Client: My target is a LysM domain-containing protein from Bacillaceae: MKKLSLLILISLLSFIGIQPNHTSAETKEDTQIYTVKEKDNPLKIAMQFAVSENELKKINKNRLEPGERIIIPETISNKELDLLARLVHAESNGEPFEGKVAVASVVLNRVDHHQFPNSIEKVIKEDGQFQPVDNGAIKEPAEKIDKKAVKTALALEDQGDGSLFFYNPEIAENHWQKTQTVTKKIGNHHFSK

My starting minibinder is: MKTEKELSKLSRKELIKYLKDMAEENVGSKKAEKVVKDVEDLLDEYPSLPAKIAYKFLKKFHK

Folding the sequences together gives this model.
């Protein structure tokens, strides 16, 4: 008796192409490097690059001494920065700089909040949320001060109160907003959670 | 430690004194001088945010 010497074992493995759904799949190194200057500090660098101070420290393992080459973490795109700065311009014309920062921070707080869309564009363009989107004022270019306010809000990351709403009580049409507990008042705006 | 809201009620002079005292207690006089200088340099560029800036530095002492 002679045995057959060949068994064909065909193992069909289902290939589930899980594509990386993140930017690392592009394989492009988009790392930004900065050499720390003598008069720098972590918050100053974070404001300069429009990045979270906490993320800046984390990615560099708190090594931010003068002369060190540090990694600048990813931040919002130039398109997102421009869109948010245009909203700040339209919503806070004539408001103090702190008020512009606070308006930018409301949008950023919403992006991180489960009750709101999870991107700057979706938060800003959500139906009925921002009058400048509906009336076209969002098309007006932002000023340098509005972009500075957005960058400041990103660097501070935490506004301390987590405000999700703002309104001008002298022109607000919504009685609900006037009954909310105000977390802070800056210029003509009341802010609330 | 004072909250950001409590810090916002201080004059700039009072805020810097509070910051200096807190920094000296936590990191010693030499490093406290740098903390104060760093905050003052930022306040020159961001004069309308004294409490927010100071609070970011103060939080580092109470992790």
């Amino acid at each position: 008796m002679k045995k057959l010497s060949l068994l064909i074992l065909i193992s069909l493995l289902s290939f589930i192409g899980i594509q990386p759904n993140h930017t690392s799949a592009e394989t492009k190194e988009d790392t930004q490097i900065y050499t720390v200057k003598e008069k720098d500090n972590p918050l100053k660098i974070a404001m300069q690059f429009a990045v979270s101070e906490n993320e800046l420290k984390k990615i560099n393992k708190n090594r931010l001494e003068p002369g060190e080459r540090i990694i600048i973490p990813e931040t919002i795109s130039n398109k997102e920065l421009d869109l948010l700065a245009r909203l700040v311009h339209a919503e806070s014309n004539g408001e103090p700089f702190e008020g512009k920062v606070a308006v930018a921070s409301v949008v950023l707080n919403r992006v991180d909040h489960h009750q709101f869309p999870n991107s700057i564009e979706k938060v800003i363009k959500e139906d009925g949320q921002f009058q400048p989107v509906d009336n076209g004022a969002i098309k007006e270019p932002a000023e340098k001060i509005d972009k500075k306010a957005v960058k400041t809000a990103l660097a501070l990351e935490d506004q301390g109160d987590g405000s999700l709403f703002f309104y001008n009580p002298e022109i607000a049409e919504n009685h609900w907003q006037k009954t909310q507990t105000v977390t802070k008042k800056i210029g003509n705006h009341h802010f609330s959670k | 430690m004072k909250t950001e809201k409590e810090l916002s009620k201080l004059s700039r002079k009072e805020l810097i004194k509070y910051l200096k005292d807190m920094a000296e207690e936590n990191v010693g006089s030499k490093k406290a001088e740098k903390v104060v200088k760093d905050v003052e340099d930022l306040l020159d560029e961001y004069p309308s945010l004294p409490a927010k800036i100071a609070y970011k530095f103060l939080k580092k002492f109470h992790k």

Consultant: Every structure and effect we discuss rests on computational prediction, not measurement.

Client: Binder E45 hydrogen-bonds to target K148 through a backbone contact, and loop residue L49 rests on target F97 and E98. Where does E45Y/L49K stand against the start?

Consultant: Far behind in predicted binding, with no reliable docking. Removing an acid near a lysine could hurt, as could putting charge against an aromatic ring.

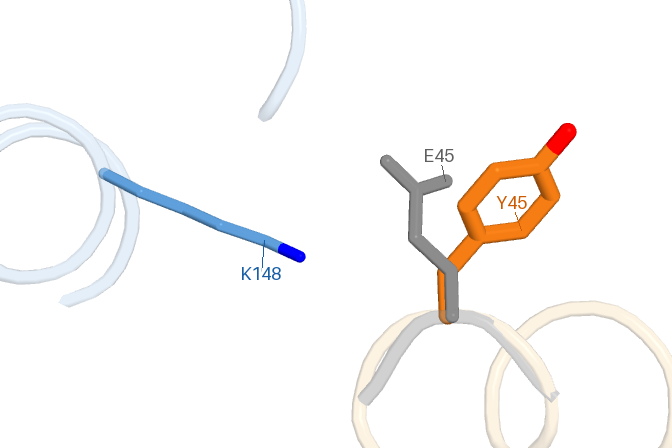
E45Y beside target K148, overlaid on the earlier pose, with the old side chain gray, the new orange and target residues blue. Each close-up shows one of several predicted models, with close polar atoms joined by dashes; the discussion ignores those that don't recur across predictions.

Client: Characterise the effect of K37E/Y55L. Neither original residue, in helices 3 and 4 respectively, holds a steady target contact.

Consultant: Favourable: predicted binding improves, making this the incumbent. L55 packs against target Q159, perhaps fitting where tyrosine cannot, while E37 stays unengaged. Binder D41 gains a salt bridge to target K44, although binder K60 loses one to target E53.

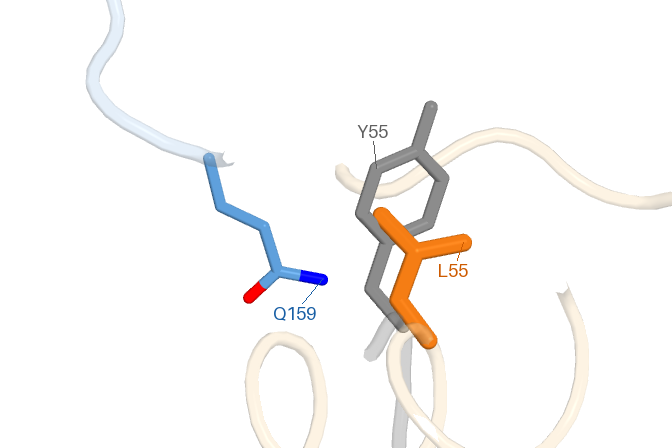
Y55L beside target Q159.

Client: Binder L42 lies against target L43 and K44, and Y46 against target M47, F97 and K148. Does L42A/Y46A weaken or strengthen the association?

Consultant: It weakens it greatly in the model, leaving no trustworthy pose. Two alanines probably cannot cover this largely hydrophobic patch.

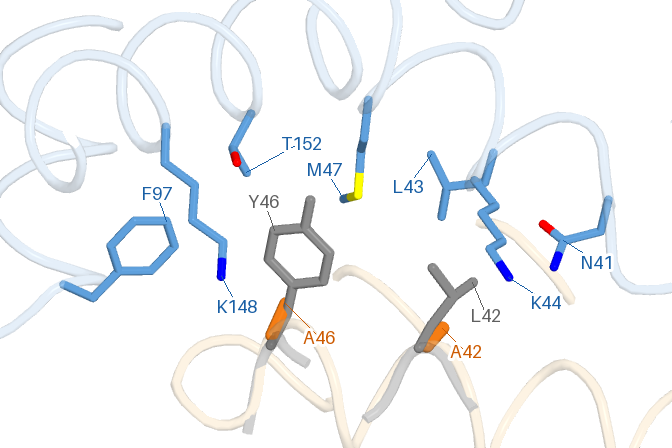
L42A/Y46A overlaid on the earlier pose, near target L43, K44, M47, F97 and K148.

Client: Binder K31 and V35 have no stable target partners, while K56 salt-bridges target E53 and touches L43, L156 and Q159. Would ordering K31E/V35T/K56Q give me a better binder?

Consultant: No, a much worse one is predicted, without a dependable pose. Polar threonine might unsettle helix 3, but the three substitutions cannot be separated here.

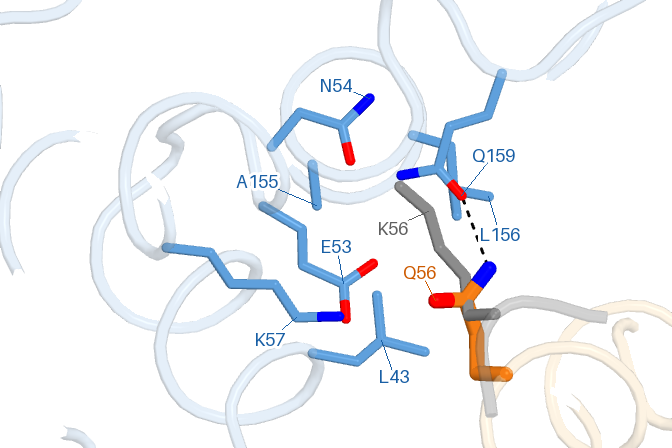
K56Q among target L43, E53, L156 and Q159.

Client: Binder E4 grazes target Q159, and L49 sits on target F97 and E98. Is E4D/L49F an upgrade or a downgrade?

Consultant: A steep predicted downgrade, with the docking uncertain. Both variants replacing L49 fare badly, suggesting that leucine's size and hydrophobicity matter, though each carries another substitution.

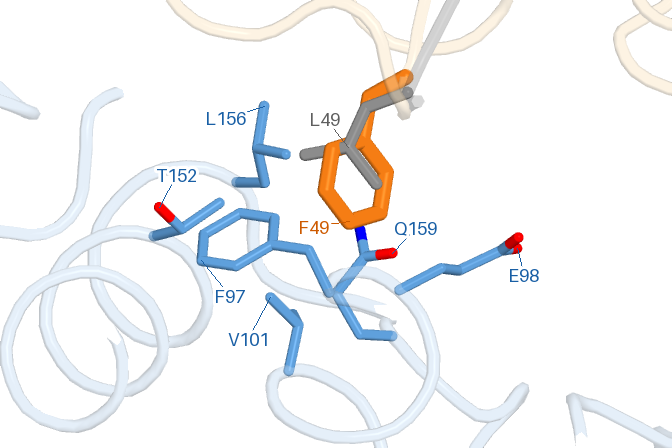
L49F near target F97, E98 and L156.

Client: Binder D41 pairs with target K44, and L55 leans on target Q159. Characterise the binding outcome of D41P/L55Y.

Consultant: Severely impaired, by prediction. Neither new residue keeps a steady contact, and binder K52 loses its backbone hydrogen bond with target Q159. Proline removes the charge and may distort helix 3, while tyrosine may undo leucine's fit.

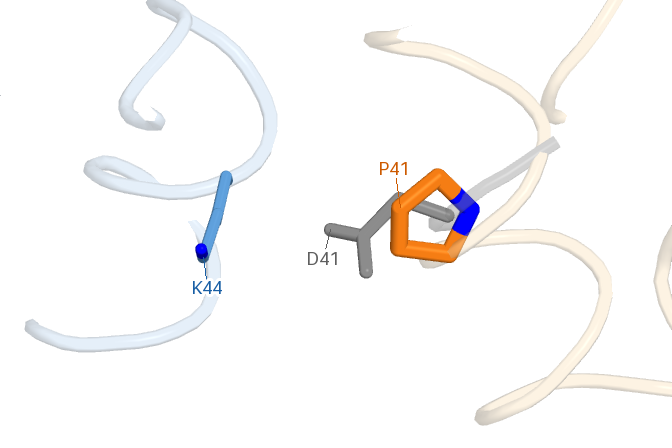
D41P beside target K44.

Client: Binder D38 packs against target N41, and K59 only brushes target Q159. Where does D38E/K59A stand against the incumbent?

Consultant: Behind it in predicted binding. E38 still meets target N41, A59 has no lasting partner, and binder K52's hydrogen bond to target Q159 disappears. These modest shifts leave the cause unclear.

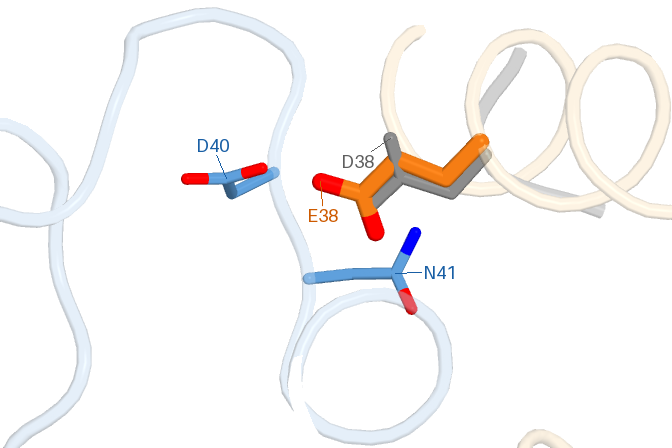
D38E near target D40 and N41.

Client: Characterise the effect of Y46V/K52Q. Binder Y46 spans target M47, F97 and K148, while K52 touches target L156 and hydrogen-bonds with Q159.

Consultant: Very unfavourable: modelled binding suffers. V46 reaches only target F97, and Q52 keeps target L156 but loses the hydrogen bond. Like alanine, valine may be too small to replace the ring.

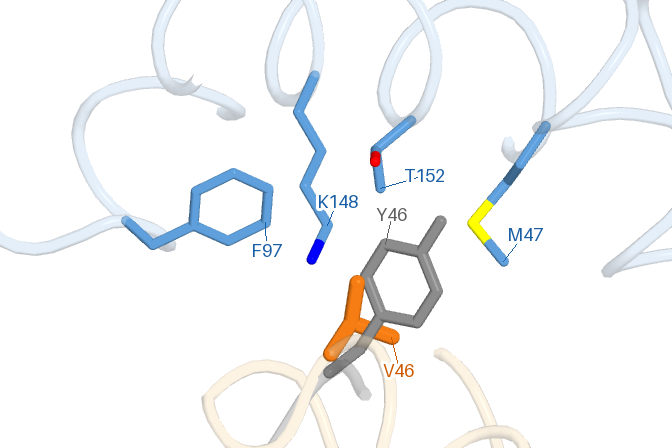
Y46V near target M47, F97 and K148.

Client: Binder N26 and K31 lack steady target contacts, and K56 bridges to target E53 beside L43 and L156. Does N26K/K31E/K56Q weaken or strengthen the association?

Consultant: It strengthens the predicted association and becomes the incumbent. Q56 retains that L43 and L156 packing and hydrogen-bonds to target E53 and the E157 backbone, so a neutral amide seems able to replace the charge. K26 and E31 remain unengaged. Since K31E/K56Q also appears in the poor variant with V35T, the difference lies in V35T, N26K or both.

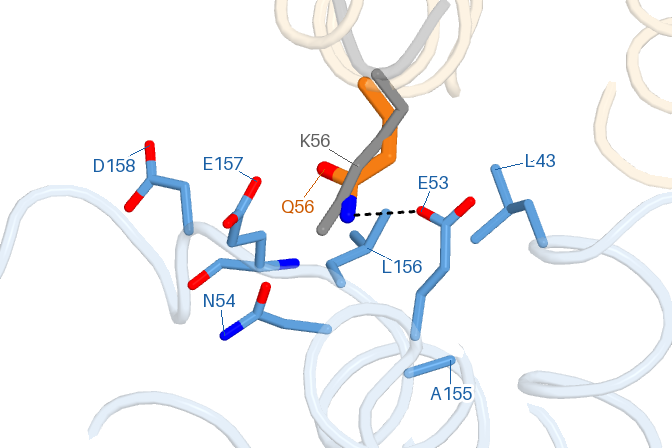
K56Q among target L43, E53, L156 and E157.

Client: Neither L19 nor V27, in binder helix 2, consistently touches the target. Would ordering L19V/V27G give me a better binder?

Consultant: Yes, a better one is expected, so it is the new incumbent. Both positions stay out of contact, but binder E37 now salt-bridges target K39, K52 packs on target E98, and Q56 on target E53. The helices may settle differently, an indirect effect at most.

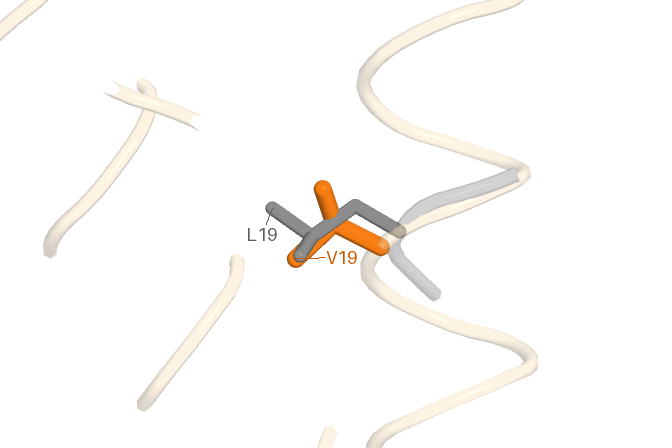
L19V, with no target residue close enough to draw.

Client: Binder L42 touches target L43 and K44, Q56 hydrogen-bonds to target E53, D158 and Q159, and K59 pairs with that D158. Is L42F/Q56D/K59A an upgrade or a downgrade?

Consultant: A major predicted downgrade, with no convincing pose. Adding an acid and removing a base beside two target acids probably causes repulsion. The rigid phenylalanine may also fit poorly.

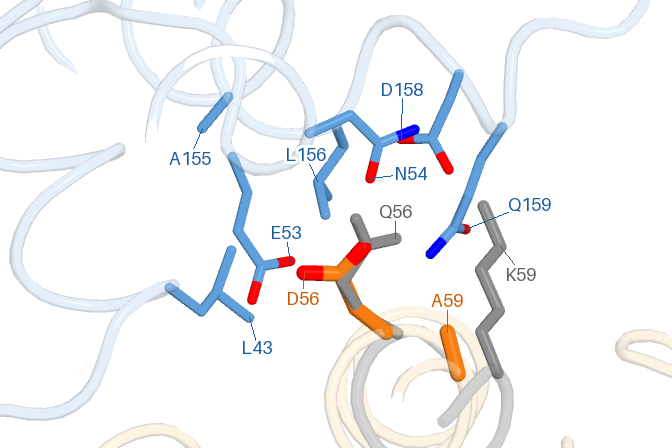
Q56D/K59A overlaid on the earlier pose, near target E53, D158 and Q159.

Client: Binder E37 salt-bridges target K39, and F57 rests on target N41. Characterise the binding outcome of E37K/F57Y.

Consultant: Heavily impaired in the prediction. Y57 hydrogen-bonds to target N41, but K37 merely skims target E38, and binder D41 loses its bridge to target K44. The new bond apparently cannot offset the lost ion pairs, though either substitution could be responsible.

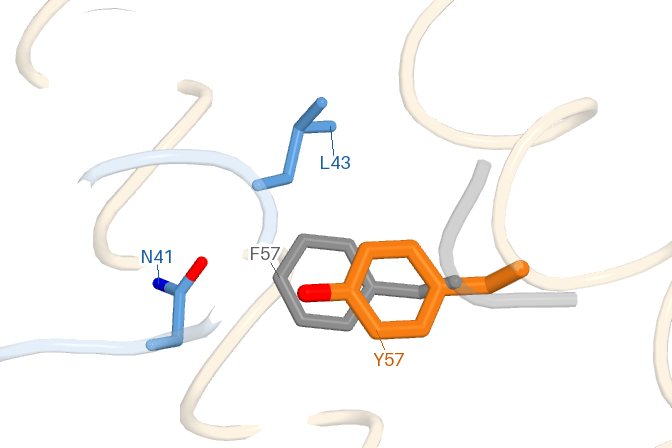
F57Y beside target N41 and L43.

Client: Binder D38 contacts target N41, while Q56 packs on target L43 and L156 amid its hydrogen bonds. Where does D38E/Q56D stand against the incumbent?

Consultant: Far behind in modelled binding. E38 keeps its contact, but D56 loses the hydrogen bonds and target L156, and sits near the like charge of target E53. Aspartate looks too short and unsuitably charged, although D38E may contribute.

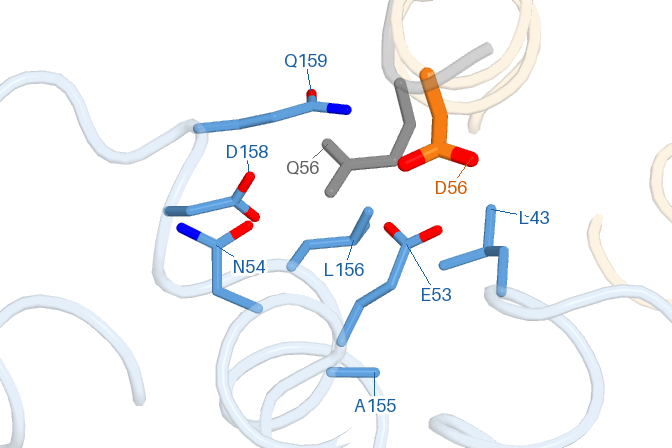
Q56D among target L43, E53, L156 and D158.

Client: Characterise the effect of L55Y/Q56K. Binder L55 packs on target Q159, and Q56 hydrogen-bonds to target E53, D158 and Q159.

Consultant: Strongly unfavourable for predicted binding. K56 restores the salt bridge to target E53 but lacks the bonds to D158 and Q159. Y55 loses contact, and binder K52 again loses its bond to target Q159. Lysine serves at 56 in earlier incumbents, so tyrosine, common to both poor L55Y variants, is a reasonable suspect.

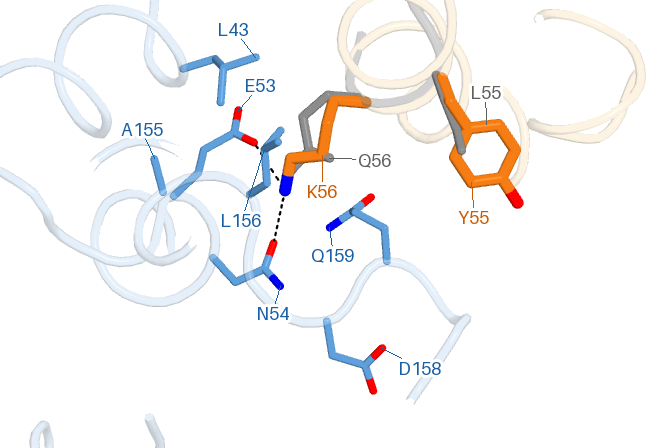
L55Y/Q56K near target E53, D158 and Q159.

Client: Binder E37 pairs with target K39, and L42 packs against target L43 and K44. Does E37A/L42M weaken or strengthen the association?

Consultant: It strengthens it, by prediction, and replaces the incumbent. A37 gives up the salt bridge, which is apparently dispensable, while M42 keeps leucine's partners and adds target N41 and M47. Long, flexible methionine plausibly fills this patch better, though its effect is not isolated.

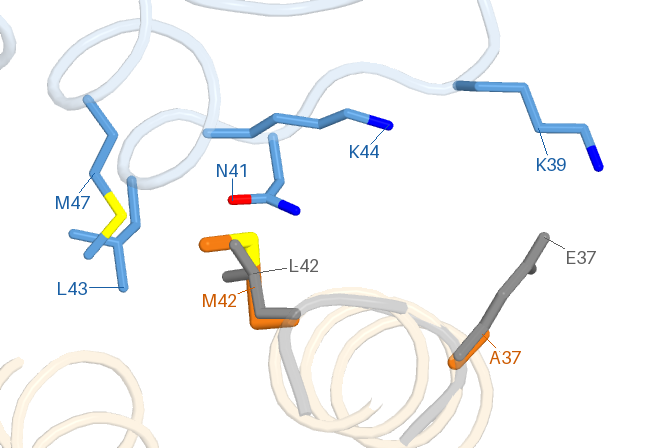
E37A/L42M near target K39, N41, L43, K44 and M47.

Client: Which design is best overall?

Consultant: That one, which is predicted to bind far better than the start, with a confidently modelled interface. It carries L19V/N26K/V27G/K31E/K37A/L42M/Y55L/K56Q: MKTEKELSKLSRKELIKYVKDMAEEKGGSKEAEKVVADVEDMLDEYPSLPAKIALQFLKKFHK

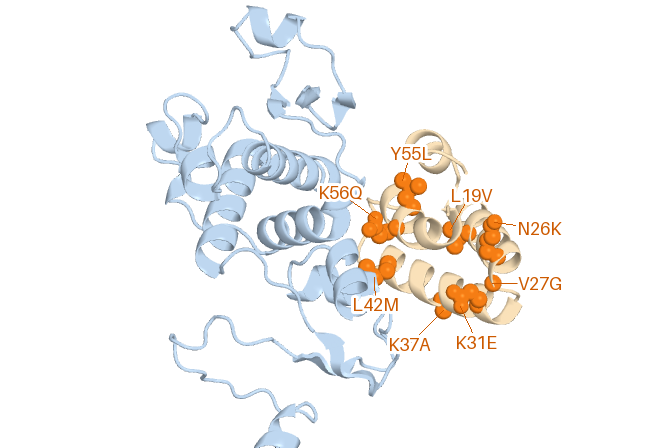
The final complex, with the target pale blue, the binder pale orange and side chains differing from the start as orange spheres.

Client: What does this target want from a binder?

Consultant: The predictions favour hydrophobic cover of target L43, M47 and F97, using flexible methionine at binder 42, a large ring at 46, leucine at 49 and phenylalanine at 57. Around that, they favour acids at binder 41 and 45 facing target K44 and K148, and lysine at 59 facing target E53 and D158. Near target L156 and Q159, they favour binder K52, L55 and a long hydrogen-bond donor such as glutamine at 56.

They discourage small residues at binder 42 and 46, lysine or phenylalanine at 49, proline at 41, tyrosine at 55 and aspartate at 56. Because every variant combines substitutions, each of these preferences is an inference.